# Shaping an antibody against a putative phage repressor

The target is a putative transcriptional regulator from Bacteroidota, possibly a phage repressor. The site spans helices and adjoining loops and is rich in lysine and arginine, whose long hydrocarbon stems end in positive charges.

Target sequence: MTDLGLYLSRKSVNRSDVSRKTGISKTRLSELSNNKRTKLRANELYLIALAIDVEPCDVFKEVCKKLKLKEEN

The binder is an antibody Fv with a heavy chain (HC) and a light chain (LC), each numbered sequentially.

Starting design: VH: QVQLVQSGAEVKKPGASVKVSCKGSGRSFLFSVIHWVRQAPGQRLEWIGEIVPLKSETKYNQKFKGRVTLTVDISASTAYMELSSLRSEDTAVYYCARQTYYFGGGFDIWGQGTLVTVSS VL: DVVMTQSPLSLPVTPGEPASISCRSSQSLVDSDGNNYLNWYLQKPGQSPQLLIYGASNRASGVPDRFSGSGSGTDFTLKISRVEAEDVGVYYCMQALQSPYTFGQGTKVEIK

The two are predicted to dock like this:
């Protein structure tokens, strides 16, 4: 499960509700939640955040929390 | 805190129409699905229909085919239910409710209800 | 339409005792994600319905843990482990899988 998938699962998110509000298909939402190779688009993250009444930045921080800049030089 | 506040009680004659309002608050209203449910005296709750405000998409219970219209005024954060060709059996308390984003599709916020009485 | 059938329709209870309400649907309420689209509401005297249980088994915010939901598919149960005076009212199950959404007949819980 992706970091997005875990976040949505913890909030008991209904994929059908998000799909209806955002236009993102249930299949696509399932891929975003379960397949680490599936790339999350910025507009998708924004719309998902609005559909579940959270600030988009909170979702960004959650899905990006493990990213680090490389240490060189 | 999210609230849904409905318009006051109405008394109508058979054949008339009624328009009930449901005022929500803020951004939460815009990204909700708003449902309408009625309860006739001594009867179970009965689903009328739903509207998605941002998309103006509606679904209706076929029982009310052609008599119900759901609309929204986004700038006023207000949903409306209009029921036409009223009959005495339309006497009921009418509720608006917000569908939660949680799985299961439950209604987590309800308006206070609007009594509509249809009498000759 | 999905028919929702509750039993019992009247449930007099003694405070402190358990109560159990059954809800049966005419067809499965499980969606493609494996979630049950069955919800429980309490309508206290003179009030609007309030959500108790969503998705068959999950308590809504602020609902005491004496309320629990169980079941899947077509058979669902709401249990109150120890009934309190404030729990009186009419309990409804609702399916939200198929339009039109439909409710059970209601179960009136009252203190005897």
């Amino acid at each position: 499960m992706t970091d997005l998938g875990l976040y949505l699962s913890r909030k008991s998110v209904n994929r059908s509700d998000v799909s209806r509000k955002t236009g993102i298909s249930k299949t696509r939402l399932s891929e975003l939640s379960n397949n680490k190779r599936t790339k999350l688009r910025a507009n998708e993250l924004y719309l998902i955040a609005l559909a579940i009444d959270v600030e988009p930045c909170d979702v960004f921080k959650e899905v990006c929390k493990k990213l680090k800049l490389k240490e060189e030089n | 805190q999210v609230q849904l506040v409905q318009s006051g009680a109405e008394v109508k004659k058979p054949g008339a129409s009624v328009k009930v309002s449901c005022k929500g608050s803020g951004r939460s209203f815009l990204f909700s699905v708003i449902h309408w449910v009625r309860q006739a005296p001594g009867q179970r709750l009965e689903w009328i229909g739903e509207i998605v405000p941002l998309k103006s998409e509606t679904k209706y219970n076929q029982k009310f085919k052609g008599r119900v219209t759901l609309t929204v005024d986004i700038s006023a954060s207000t949903a409306y239910m209009e029921l036409s060709s009223l009959r005495s059996e339309d006497t009921a308390v009418y509720y608006c409710a917000r569908q939660t984003y949680y799985f299961g599709g439950g209604f987590d916020i309800w308006g206070q209800g609007t009594l509509v009485t249809v009498s000759s | 339409d999905v028919v929702m059938t509750q039993s019992p329709l009247s449930l007099p209870v003694t405070p402190g005792e358990p109560a159990s309400i059954s809800c049966r649907s005419s067809q499965s309420l499980v969606d493609s994600d494996g979630n049950n689209y069955l919800n429980w509401y309490l309508q206290k005297p003179g009030q609007s319905p309030q959500l108790l249980i969503y998705g068959a088994s999950n308590r809504a915010s602020g609902v005491p843990d004496r309320f629990s939901g169980s079941g899947s598919g077509t058979d669902f149960t709401l249990k109150i482990s120890r009934v309190e005076a404030e729990d009186v009212g009419v309990y409804y199950c609702m399916q939200a899988l198929q339009s039109p959404y439909t409710f059970g007949q209601g179960t009136k819980v009252e203190i005897k």

All structures and binding outcomes here are computational predictions, not measurements. Each trial makes one substitution in the current lead, the best design so far.

## HC CDR2 beside target Lys21

Q: What happens when the starting design receives HC Leu54His?

A: Predicted affinity is higher, and this variant becomes the current lead. Leucine has no consistent partner, whereas histidine rests against target Lys21 and hydrogen bonds to its backbone. The ring probably helps by offering both a packing surface and polar nitrogens.

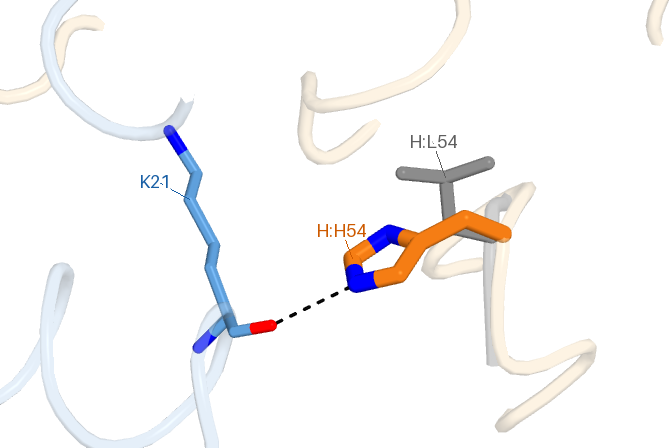
HC Leu54His beside target Lys21, with the old side chain in gray, the new one in orange and the target in blue. Dashes in these pictures mark polar contacts in a single prediction; the description keeps to bonds found in a majority of the models.

## HC CDR3 along the target loop

Q: How does HC Tyr101Arg fare?

A: It underperforms badly in silico. The tyrosine lies against target Lys11, Val13 and Ile52 and forms a backbone-to-backbone hydrogen bond with target Asn14. With arginine, the antibody cannot be placed reliably. A flexible cation likely suits this partly hydrophobic, lysine-flanked patch poorly.

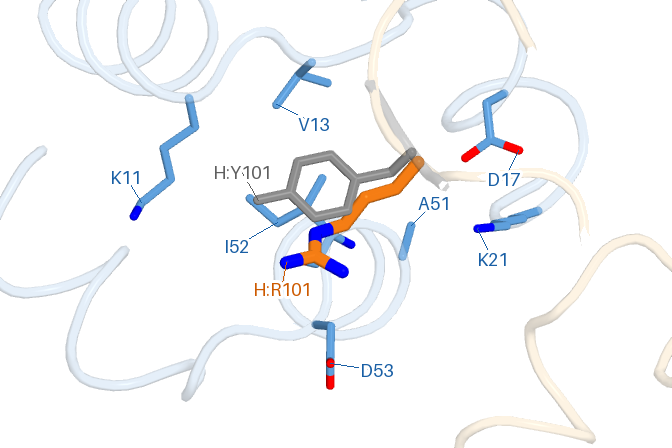
HC Tyr101Arg among target residues including Lys11, Val13 and Ile52.

Q: And next door, what does HC Tyr102Ser do?

A: The predicted effect is strongly negative. Tyrosine covers target Ser12, while serine leaves the binding arrangement uncertain. Both carry a hydroxyl, so the ring's bulk and reach seem to matter, perhaps also for the shape of CDR3.

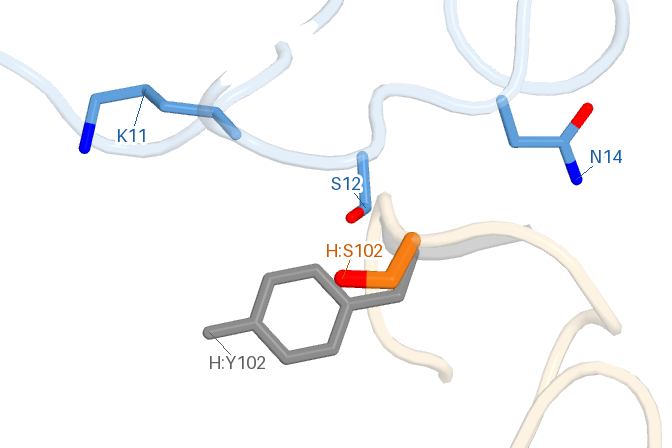
HC Tyr102Ser with target Lys11, Ser12 and Asn14.

Q: What if only a hydroxyl is removed, as in HC Tyr101Phe?

A: Predicted affinity is much lower, and no dependable complex emerges. Phenylalanine could in principle keep both the packing on target Lys11, Val13 and Ile52 and the backbone bond, so these contacts do not explain the loss. The hydroxyl appears to matter, although it has no identified partner.

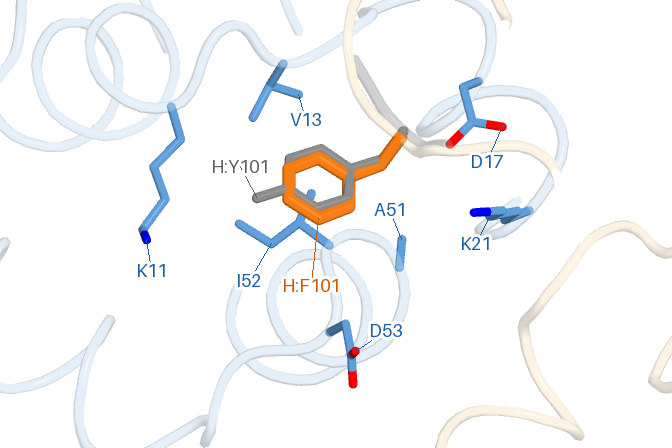
HC Tyr101Phe near target residues including Val13, Asp17, Lys21 and Ile52.

Q: What about an acid at that position, HC Tyr101Glu?

A: This variant underperforms by a wide margin in silico, and its position on the target is unresolved. Glutamate might complement target Lys11, but offers little surface for target Val13 and Ile52. Together, the three replacements suggest a need for both ring and hydroxyl, and HC Tyr101 stays.

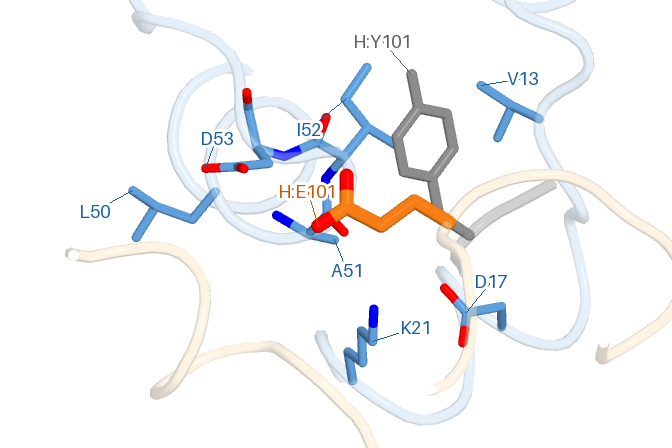
HC Tyr101Glu overlaid on the earlier design's pose, near target Val13, Asp17, Lys21 and Ile52.

## HC CDR2 and CDR1 on the target helices

Q: What does one extra carbon do in HC Val52Leu?

A: The predicted effect is large and positive, so leucine joins HC His54 in the current lead. Valine touches only target Arg20, while leucine spans Arg20 and Lys21. HC Glu57 also gains a salt bridge to target Arg20. The longer side chain plausibly fits the hydrocarbon stems better and helps align that charge pair.

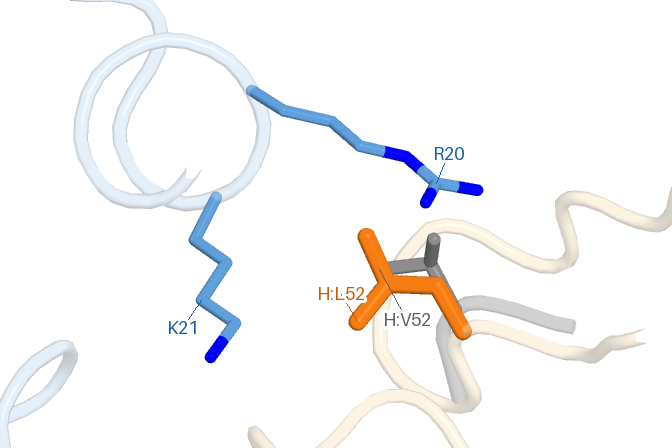
HC Val52Leu beside target Arg20 and Lys21.

Q: How does this basic surface respond to a charge reversal, HC Lys55Asp?

A: Predicted affinity is far lower. Lysine hydrogen bonds to the backbone of target Arg20, but aspartate makes no lasting contact. It is shorter and cannot donate a hydrogen bond to a backbone carbonyl, which apparently outweighs any general attraction between opposite charges.

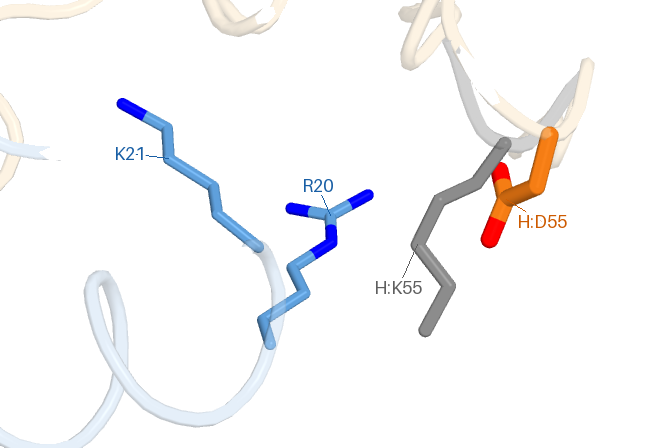
HC Lys55Asp with target Arg20 and Lys21.

Q: What follows from removing a side chain with HC Leu52Gly?

A: The design underperforms severely in silico and has no trustworthy docking geometry. Glycine offers nothing to replace leucine's packing on target Arg20 and Lys21, and may also loosen CDR2.

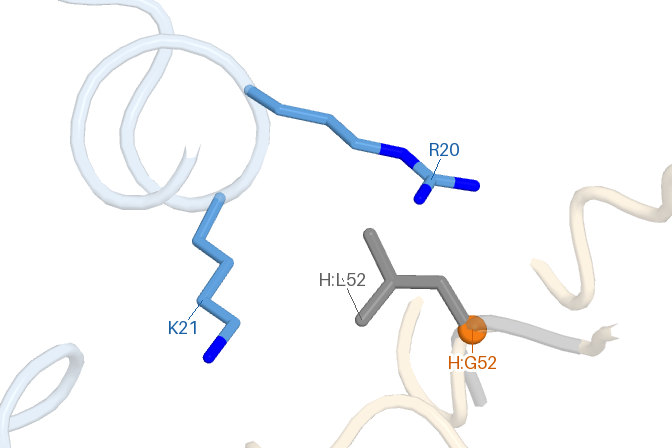
HC Leu52Gly superimposed on the earlier design's pose, with target Arg20 and Lys21.

Q: In CDR1, what comes of HC Phe31Glu?

A: A strongly negative effect is predicted. Phenylalanine leans on target Leu50 while its backbone hydrogen bonds to target Lys21. The glutamate variant's contacts are uncertain, but any residue could supply that backbone, so trading hydrophobic packing for a charge is the likelier cause.

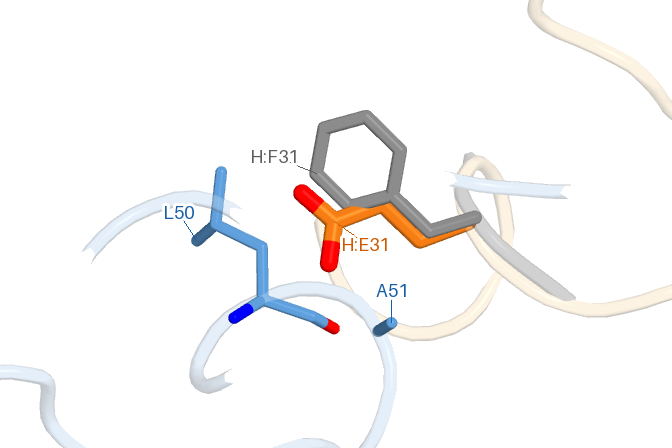
HC Phe31Glu placed on the earlier design's pose, beside target Leu50 and Ala51.

Q: How about going from charged to hydrophobic, with HC Glu50Val?

A: Predicted affinity is sharply lower. Glutamate forms a salt bridge with target Arg20, which valine cannot do, and no clear binding mode remains. That arginine seems to need this partner for its charged tip as well as packing along its stem.

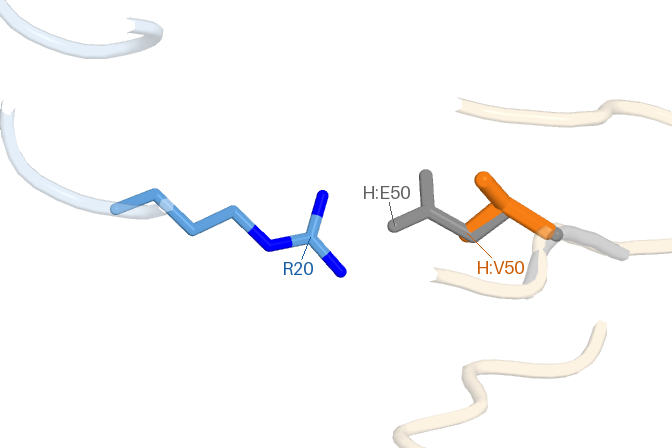
HC Glu50Val overlaid on the earlier design's pose, with target Arg20.

## The LC framework at target Ser12

Q: Outside the CDRs, what is the effect of LC Tyr54Pro?

A: It underperforms in silico. Tyrosine both touches and hydrogen bonds to target Ser12, whereas proline keeps no regular contact. HC Tyr101 also loses its packing on target Lys11, suggesting that this framework residue helps hold the target loop against HC CDR3.

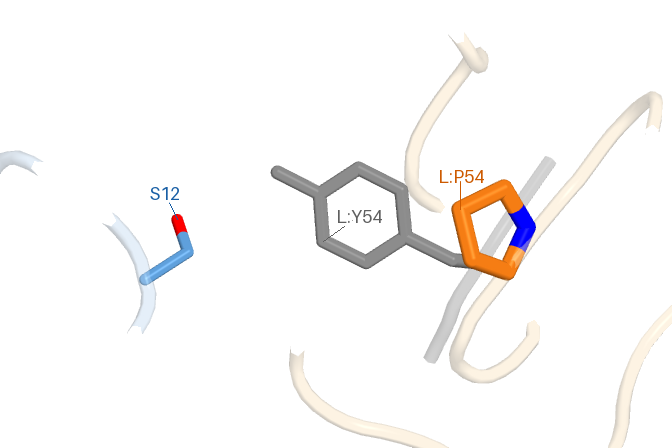
LC Tyr54Pro beside target Ser12.

## HC positions around target Arg20 and Asp53

Q: What if an acid faces the two basic residues, through HC Leu52Glu?

A: The predicted effect is heavily negative. Leucine's packing across target Arg20 and Lys21 gives way to an ill-defined complex. Alongside valine and glycine, this result suggests that the position rewards hydrophobic reach over complementary charge.

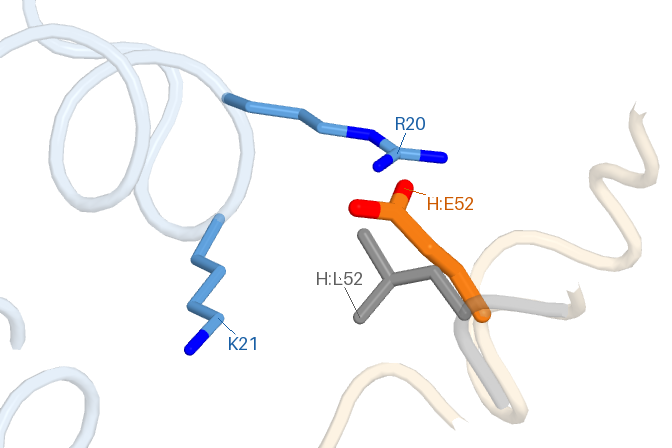
HC Leu52Glu set on the earlier design's pose, with target Arg20 and Lys21.

Q: How does an extra carbon play out in HC Val33Leu?

A: Predicted affinity is lower. In the current lead, valine only grazes target Asp17, Arg20 and Lys21, while leucine packs against Arg20. The added contact does not explain the decline, though a larger residue may crowd that arginine's other partners.

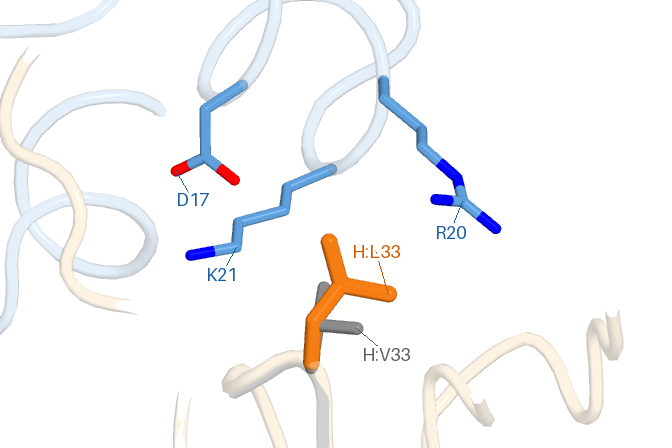
HC Val33Leu with target Asp17, Arg20 and Lys21.

Q: What does adding a ring to CDR3 do, with HC Thr100Tyr?

A: It greatly underperforms the current lead in silico. Threonine has no persistent target contact, and the tyrosine variant cannot be positioned with confidence, so contacts offer no explanation. The ring may distort the loop that presents HC Tyr101.

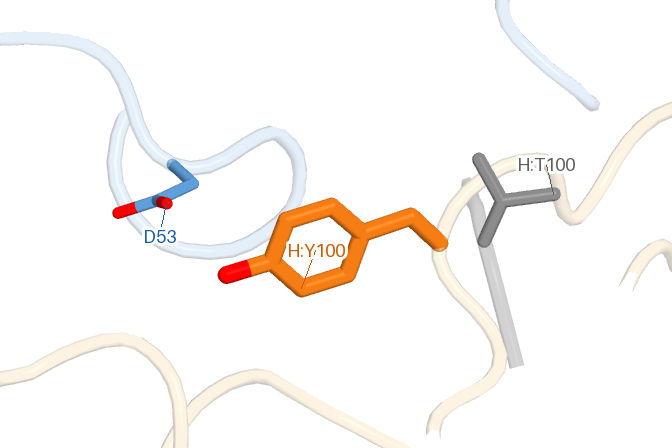
HC Thr100Tyr superimposed on the earlier design's pose, with target Asp53.

Q: And at the base of that loop, HC Arg98Tyr?

A: Much lower affinity is predicted, with the antibody's placement in doubt. Arginine only brushes target Asp53, hardly enough to explain this. An arginine here often supports CDR3's shape, a role tyrosine may not fill.

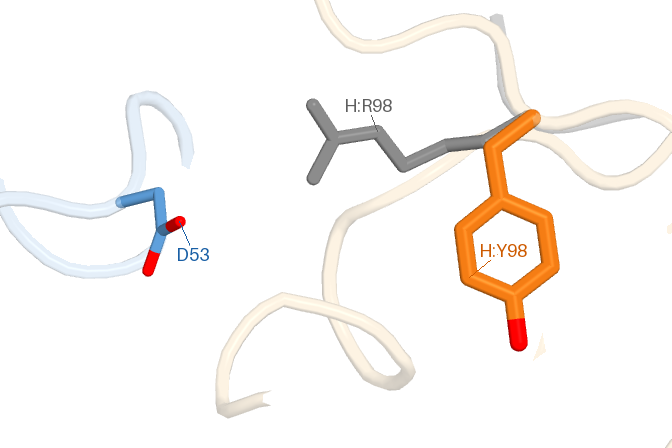
HC Arg98Tyr placed on the earlier design's pose, near target Asp53.

Q: How does a polar substitution, HC Val33Gln, compare?

A: The predicted effect is negative. Glutamine hydrogen bonds to target Asp17, which valine only skims. Both leucine and glutamine thus add a contact yet fall behind, suggesting that compact valine fits this space better.

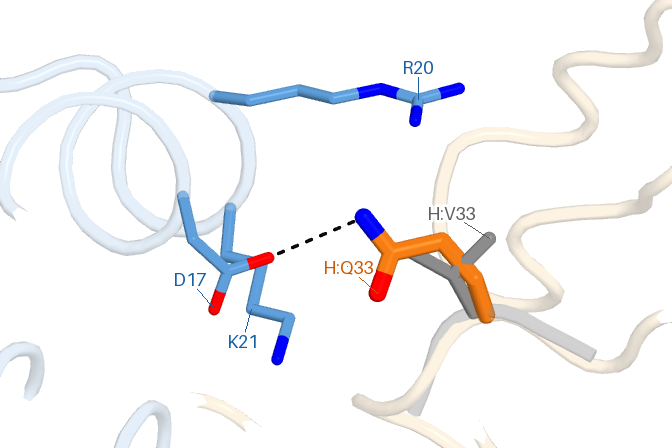
HC Val33Gln beside target Asp17, Arg20 and Lys21.

## The whole interface

The best design combines HC Leu54His and HC Val52Leu. It far outperforms the start in silico, and its interface is predicted with moderate confidence.

Final design: VH: QVQLVQSGAEVKKPGASVKVSCKGSGRSFLFSVIHWVRQAPGQRLEWIGEILPHKSETKYNQKFKGRVTLTVDISASTAYMELSSLRSEDTAVYYCARQTYYFGGGFDIWGQGTLVTVSS VL: DVVMTQSPLSLPVTPGEPASISCRSSQSLVDSDGNNYLNWYLQKPGQSPQLLIYGASNRASGVPDRFSGSGSGTDFTLKISRVEAEDVGVYYCMQALQSPYTFGQGTKVEIK

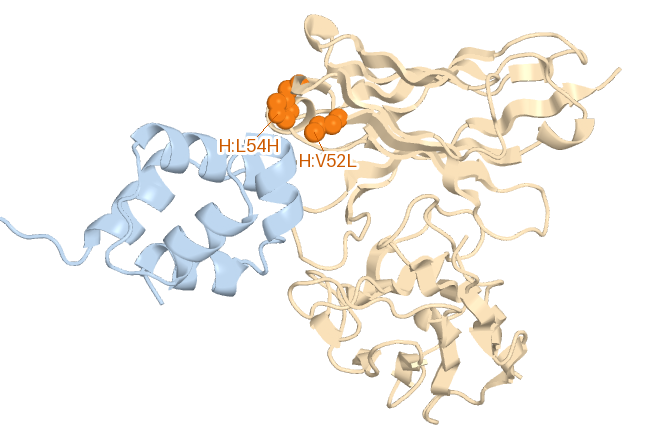
The final complex, with the target in pale blue, the binder in pale orange and side chains that differ from the start as orange spheres.

Around target Arg20 and Lys21, the predictions favor hydrophobic reach from HC Leu52, a polar ring at HC His54, a long hydrogen bond donor at HC Lys55 and an acid at HC Glu50, joined by a salt bridge from HC Glu57. Against target Leu50, they favor the hydrophobic ring of HC Phe31.

Along target Lys11 to Asn14, they favor tyrosines at HC 101, HC 102 and LC 54. HC Phe103 and LC Tyr37 also engage this stretch, and LC Asp33 pairs with target Arg15, although no trial tests these three.

The predictions argue against adding acids merely because the site is basic, enlarging HC Val33, or placing tyrosine at HC 98 or 100, where little direct contact does not imply freedom to change.